# A helical minibinder against plethodontid modulating factor

Target, plethodontid modulating factor from Plethodontinae salamanders: MRSTALLIVLVALFSTGEALRCYELDGTIVECEPGNDDICMYFNDGAEEFRRCGMRGECEDIDAIMKTDSTTFQCCSDDLCNA

Starting binder, 94 residues: EEEEEEEEEELEEKREFFREFARYHIKFILKNKDNFPKDSENFISMRKLLRLLRELVENYPKYDEDYFLREIESFPEIFKENLKEFLKERREAQ

Predicted structure:
């Protein structure tokens, strides 16, 4: 067996095992489901705070709507980034 | 000149109302994760709702409340119930 072929297999295995994880409403950590795993979302308007997995299209629309100083809405694509 | 200022002020008041309206629906979507499983009718309608809310906020008066109400008439009942709850809460706050 060539070491190059082994390396390629190992890289493929690690790549397939890494789904995006986000915090959710209750503060638990979830692995996002395929088709809802583009980003993690964070929302805070001073009264309520929400976290969940999401799609980039949702993020784009909510960003466009929520352009105010008093509301924080962020989308991010790093693991567990919406803490 | 004075009439133009009053019309612009009314338009901006309406846009602010639509931002409050949109924020309420966004919170509804975010806190009700179990109602929006991927590829469900609710999920598809939620994506359309976000687009409609964006159109109201960004493009009023080209897109107005009559357009919005016509477009959501066919949506699942949970969206109409959320709209009714928003209106109820505003009446009670007055």
């Amino acid at each position: 067996m060539r070491s190059t072929a082994l390396l390629i297999v190992l890289v493929a295995l690690f790549s397939t095992g890494e789904a995006l994880r986000c915090y959710e409403l209750d503060g638990t950590i979830v692995e996002c489901e395929p088709g809802n795993d583009d980003i993690c979302m964070y929302f805070n308007d001073g009264a309520e705070e929400f976290r969940r997995c999401g799609m980039r299209g949702e993020c784009e629309d909510i960003d466009a709507i929520m352009k105010t100083d008093s509301t924080t809405f962020q989308c991010c694509s790093d693991d567990l980034c919406n803490a | 000149e004075e009439e133009e200022e009053e019309e612009e002020e009314e338009l901006e008041e309406k846009r602010e109302f639509f931002r409050e309206f949109a924020r309420y629906h966004i919170k509804f979507i975010l806190k009700n994760k179990d109602n929006f499983p991927k590829d469900s009718e609710n999920f598809i309608s939620m994506r359309k709702l976000l687009r409609l809310l964006r159109e109201l906020v960004e493009n009023y008066p080209k897109y107005d409340e009559d357009y919005f109400l016509r477009e959501i008439e066919s949506f699942p009942e949970i969206f109409k119930e959320n709209l009714k709850e928003f209106l109820k809460e505003r009446r009670e706050a007055q």

The site combined a target helix (Glu58, Asp61, Ile62, Ala64, Ile65, Met66), a sheet face (Phe43, Phe50, Arg52) and nearby loops, one bearing Asp45 and Glu48. The binder's first helix lay across the sheet and helix, and its second ran along the target helix. All structures and binding outcomes here were computed, not measured.

Every substitution was in the binder, and each mutant was compared with the baseline, the best design up to that point.

## The sheet face and its edges

Isoleucine 26 to leucine, with isoleucine 29 to arginine, decreased predicted affinity. Leu26 kept target Ile62 but traded Phe43 and Met66 for Phe50. Arg29 formed a salt bridge with target Glu58, yet sat near the like-charged Arg52. Either the repacking or the repulsion could have been responsible.

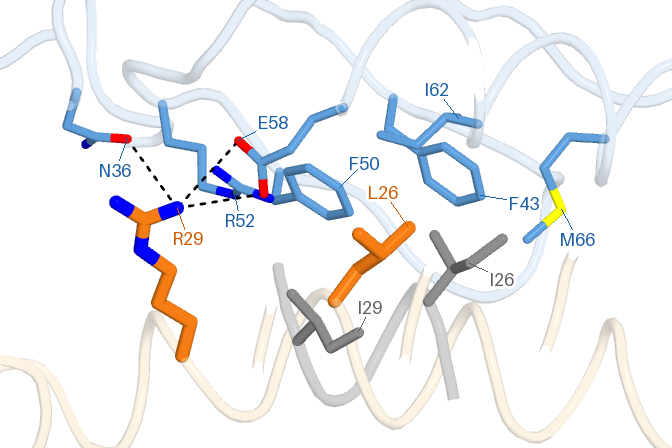
Isoleucine 26 to leucine and isoleucine 29 to arginine near target Phe43, Phe50, Arg52 and Glu58, with old side chains gray, new ones orange and target residues blue. Throughout, dashed lines are the polar contacts of just the one model drawn; the discussion ignores those that don't recur across predictions.

Leucine 30 to tyrosine, with arginine 54 to isoleucine, scored far below the baseline, and no reliable binding mode emerged. Leu30 had rested on target Phe43, Phe50 and Arg52, where a larger, hydroxyl-bearing ring may not fit. The salt bridge from binder Arg54 to target Asp61 was removed too.

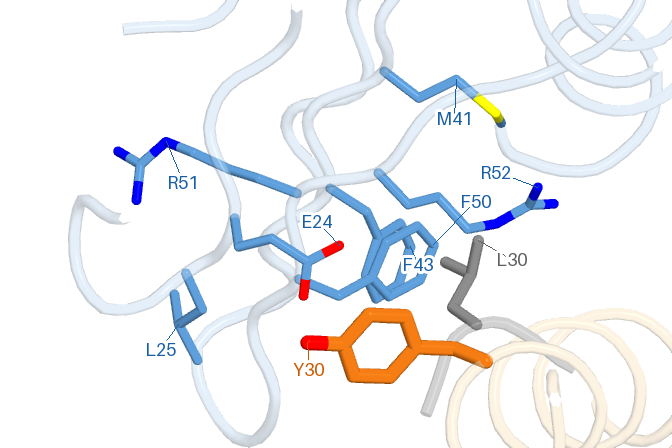
Leucine 30 to tyrosine beside target Phe43, Phe50 and Arg52.

Lysine 31 to arginine, with glutamate 58 to phenylalanine, left predicted affinity about unchanged. Arg31 preserved the salt bridge to target Glu48 but lost contact with Phe50. Binder Phe58 reached target Ala64 and Thr68, with no net benefit.

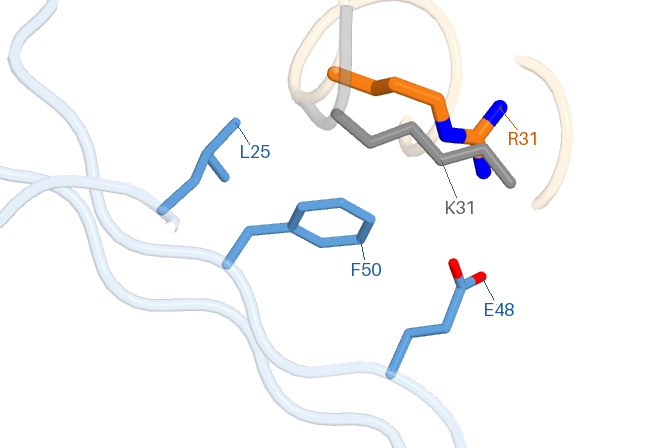
Lysine 31 to arginine beside target Glu48 and Phe50.

Isoleucine 26 to alanine, with lysine 33 to isoleucine, scored level with the baseline. Ala26 gave up target Phe43, Ile62 and Met66 for Ile65, while binder Leu30 picked up Ile62, perhaps compensating. Ile33 lost the lysine's salt bridge to target Glu24 and only grazed Arg52 and Glu58.

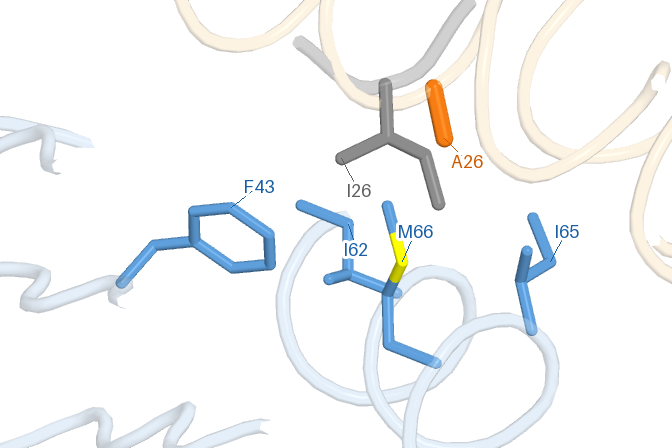
Isoleucine 26 to alanine among target Phe43, Ile62, Ile65 and Met66.

Isoleucine 29 to valine, with lysine 38 to proline, made no clear difference in silico. Both side chains at 29 merely brushed target Arg52. Pro38, in a binder loop, exchanged contact with target Gly35 for glancing approaches to Glu33, Pro34 and Asn36.

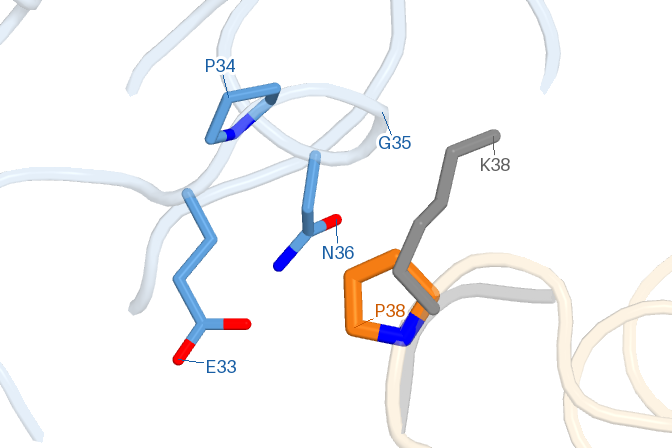
Lysine 38 to proline beside target Glu33 through Asn36.

## The target helix and the neighboring acidic loop

Leucine 53 to proline, with arginine 54 to leucine, was predicted to destabilize the complex. Position 53 hardly touched target Ile65 in either form, but proline lacks the amide hydrogen a helix needs and may have distorted the binder's second helix. Leu54 retained target Ala64 and Ile65 while losing Asp61.

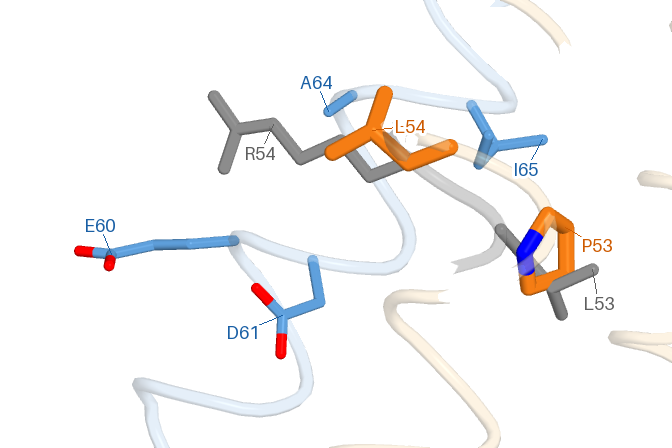
Leucine 53 to proline and arginine 54 to leucine opposite target Asp61, Ala64 and Ile65.

Leucine 30 to valine, with leucine 50 to lysine, sharply decreased predicted affinity, leaving the binder without a dependable placement. Valine may have been too short to reach the target's phenylalanines. Lysine put a charge where Leu50 had covered target Glu58, Asp61 and the hydrophobic Ile62.

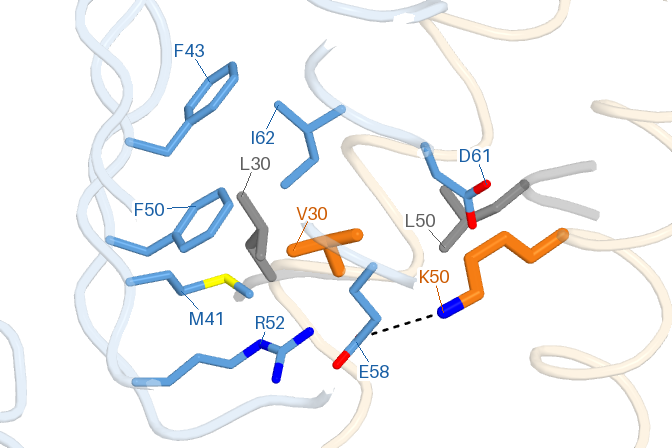
Leucine 30 to valine and leucine 50 to lysine near target Phe43, Phe50 and Ile62.

Isoleucine 26 to valine, with lysine 31 to arginine, increased predicted affinity. The smaller Val26 held target Phe43 and Ile62 and exchanged Met66 for Ile65, while Arg31 maintained both the Glu48 salt bridge and the Phe50 contact. Arg31 had brought no gain in its earlier pairing, which hinted at a better fit for valine without isolating it. Both substitutions entered the baseline.

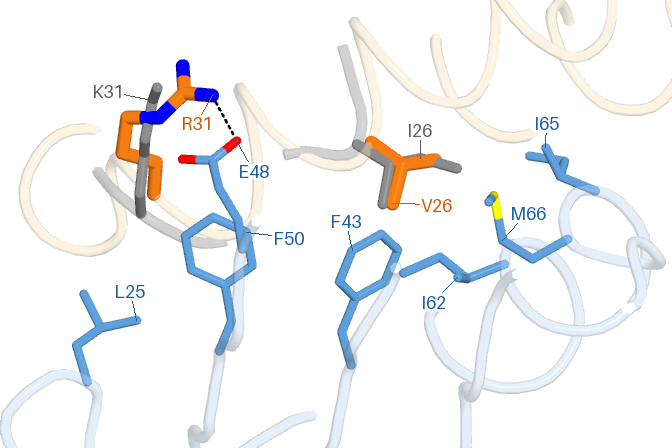
Isoleucine 26 to valine and lysine 31 to arginine near target Phe43, Glu48, Phe50, Ile62 and Ile65.

Arginine 54 to valine, with glutamate 58 to leucine, scored about the same as this new baseline. Val54 lay against target Asp61, Ala64 and Ile65, and binder Leu58 scarcely reached Ala64. The salt bridge from position 54 therefore looked dispensable, casting suspicion on Tyr30 and Pro53 in the earlier mutants.

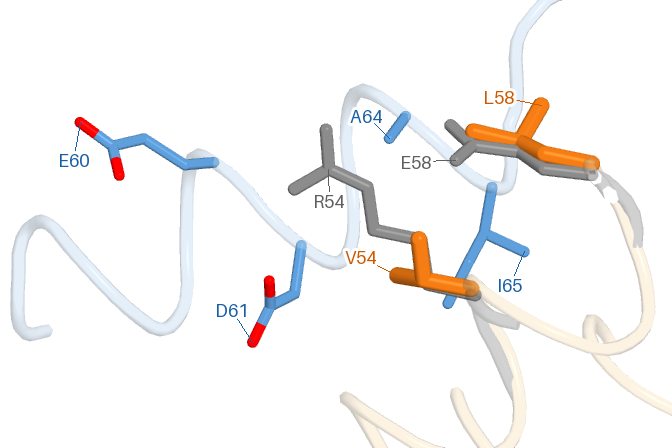
Arginine 54 to valine and glutamate 58 to leucine beside target Asp61, Ala64 and Ile65.

Lysine 27 to glutamate, with arginine 51 to aspartate, underperformed severely in silico and yielded no trustworthy complex. Lys27 had paired with target Asp45 and Glu48, and Arg51 with Asp61. Both reversals probably turned attraction into repulsion, though their shares could not be separated.

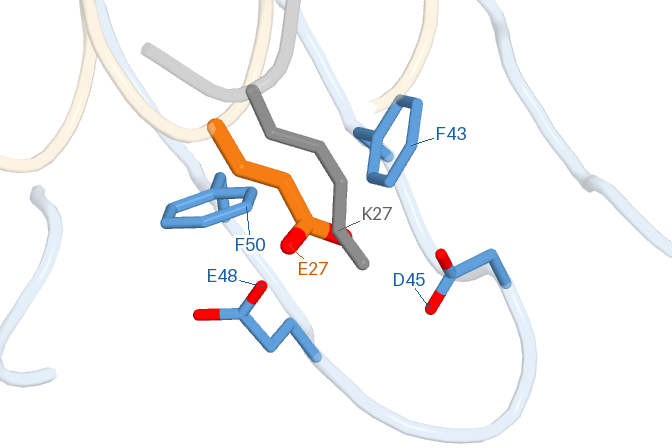
Lysine 27 to glutamate, overlaid on the earlier design's pose, near target Asp45 and Glu48.

Arginine 23 to phenylalanine, with arginine 54 to glutamine, had little effect on predicted affinity. Phe23 kept target Asp45 and Met66 and added Phe43 and Thr72, but binder Val26 lost target Ile65. Gln54 stayed on target Ala64 and Ile65, again without the salt bridge.

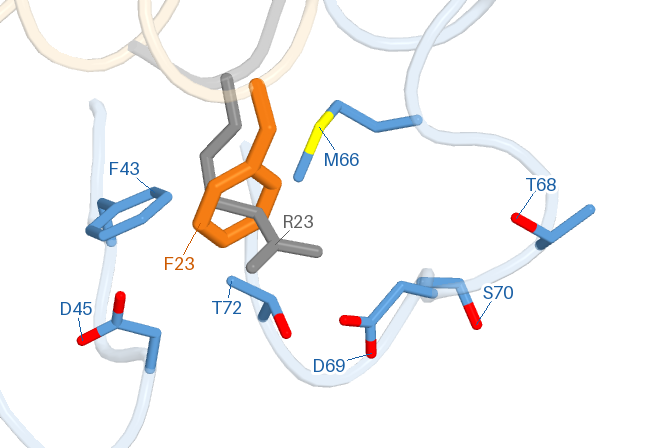
Arginine 23 to phenylalanine among target Phe43, Asp45, Met66 and Thr72.

Arginine 31 to valine, with leucine 50 to asparagine, was predicted to destabilize the complex greatly, and the binder shifted position. Val31 touched target Phe50 but could not pair with Glu48. The polar Asn50 retained only target Ile62, losing Glu58 and Asp61. Losing the charge pair and the hydrophobic cover could each have contributed.

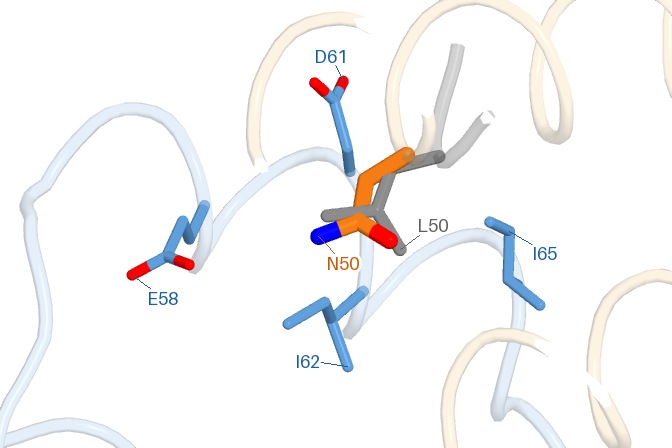
Leucine 50 to asparagine against target Glu58, Asp61 and Ile62.

## The rim, from target Asn36 to Asp69

Arginine 23 to lysine, with arginine 47 to glutamate, performed much like the baseline in silico. Lys23 kept target Met66 but not Asp45. Glu47 made no lasting contact, whereas the arginine had touched target Gly57, apparently contributing little in this pose.

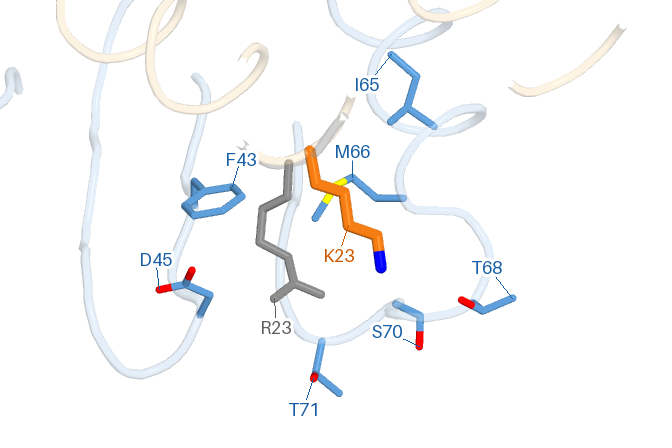
Arginine 23 to lysine near target Asp45 and Met66.

Lysine 33 to isoleucine, with lysine 38 to proline, outperformed the baseline in silico. Ile33 abandoned target Glu24 and settled against Arg52, and Pro38 moved from Gly35 onto Glu33 and Asn36. Binder Asp34 gained a salt bridge to target Arg52, while binder Arg47 paired with target Glu58 and hydrogen-bonded to the Gly35 backbone.

Removing a positive charge near target Arg52 and stiffening the binder loop may have favored this arrangement. Each substitution had appeared in a neutral mutant before, so the gain may have needed both, or the updated background. Both were carried forward.

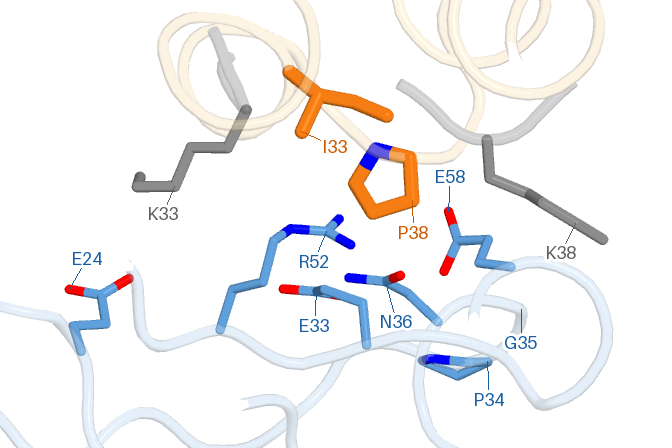
Lysine 33 to isoleucine and lysine 38 to proline near target Glu33, Asn36 and Arg52.

Glutamate 7 to threonine, with arginine 23 to lysine, scored on a par with the updated baseline. Position 7 made no persistent target contact. Lys23 stayed on target Met66 but dropped the salt bridge that Arg23 now made with Asp69.

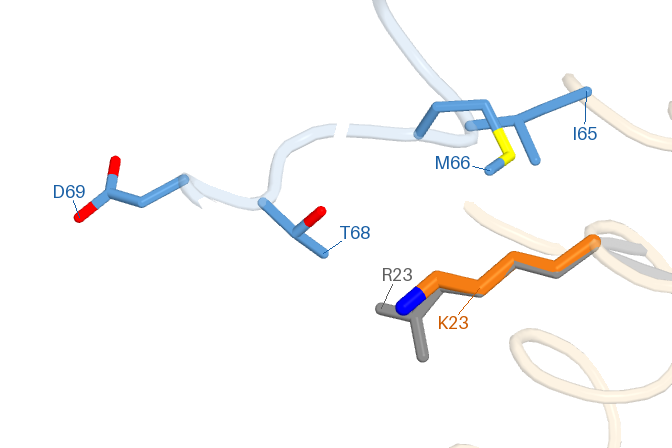
Arginine 23 to lysine beside target Met66 and Asp69.

Arginine 23 to serine, with valine 26 to serine, produced a large decrease in predicted affinity. Both serines only skimmed the target helix, where Arg23 had covered Met66 and Val26 had covered Ile62, Ile65 and Met66. Since alanine had been tolerated at 26, size alone seemed an unlikely explanation. Polarity there, or shortening both side chains together, was more plausible.

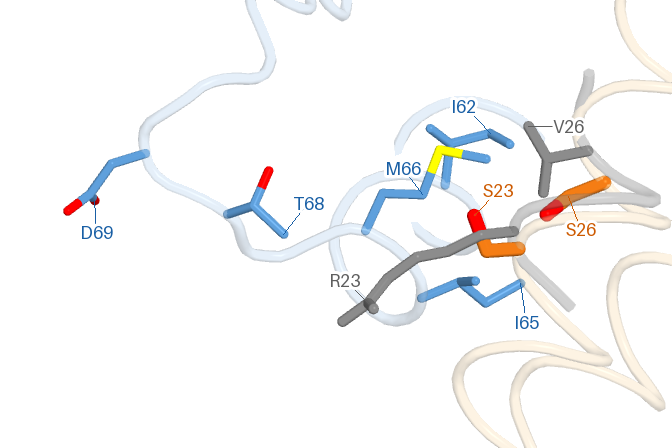
Arginine 23 and valine 26 to serine opposite target Ile62, Ile65 and Met66.

Arginine 23 to lysine, with asparagine 82 to aspartate, left predicted affinity essentially where it was. This time Lys23 reproduced both the contact with target Met66 and the Asp69 salt bridge. Position 82, on the binder's fourth helix, stayed clear of the target.

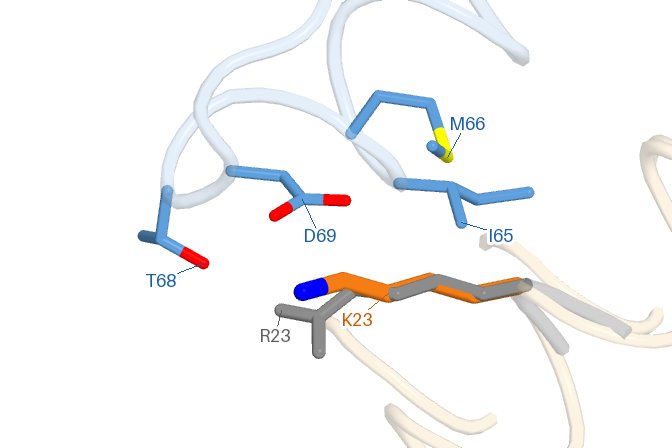
Arginine 23 to lysine with target Met66 and Asp69.

## What the interface favors

The best design carried Val26, Arg31, Ile33 and Pro38. It scored far above the starting binder, with a confidently predicted interface.

Final sequence: EEEEEEEEEELEEKREFFREFARYHVKFILRNIDNFPPDSENFISMRKLLRLLRELVENYPKYDEDYFLREIESFPEIFKENLKEFLKERREAQ

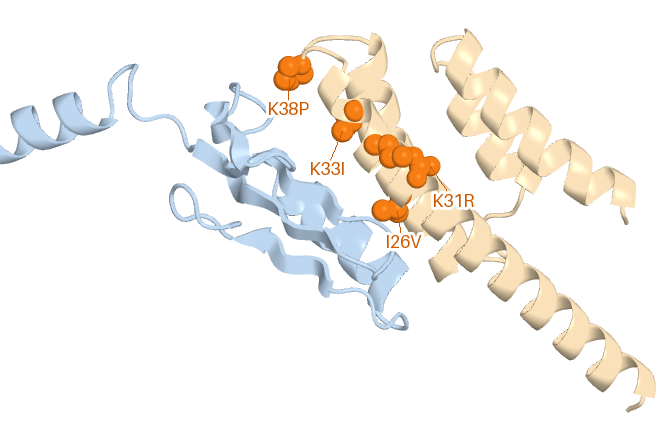
The final complex, with the target pale blue, the binder pale orange and side chains that differ from the start as orange spheres.

The predictions favored a hydrophobic center: binder Leu30 on target Phe43 and Phe50, Leu50 on target Ile62, and a compact nonpolar residue at 26 facing target Ile62, Ile65 and Met66. Around it, they favored positive side chains at binder 27, 31 and 51, opposite target Asp45, Glu48 and Asp61. At the rim, they preferred Ile33 and Pro38 together, with binder Asp34 meeting target Arg52. Binder position 23 accepted several large side chains over target Met66, and 54 could do without its charge.

Because substitutions came in pairs, the warnings are inferences. The models argued against resizing binder Leu30, placing polar residues at 26 or 50, reversing or removing the charges at 27, 31 and 51, and putting proline within the second helix.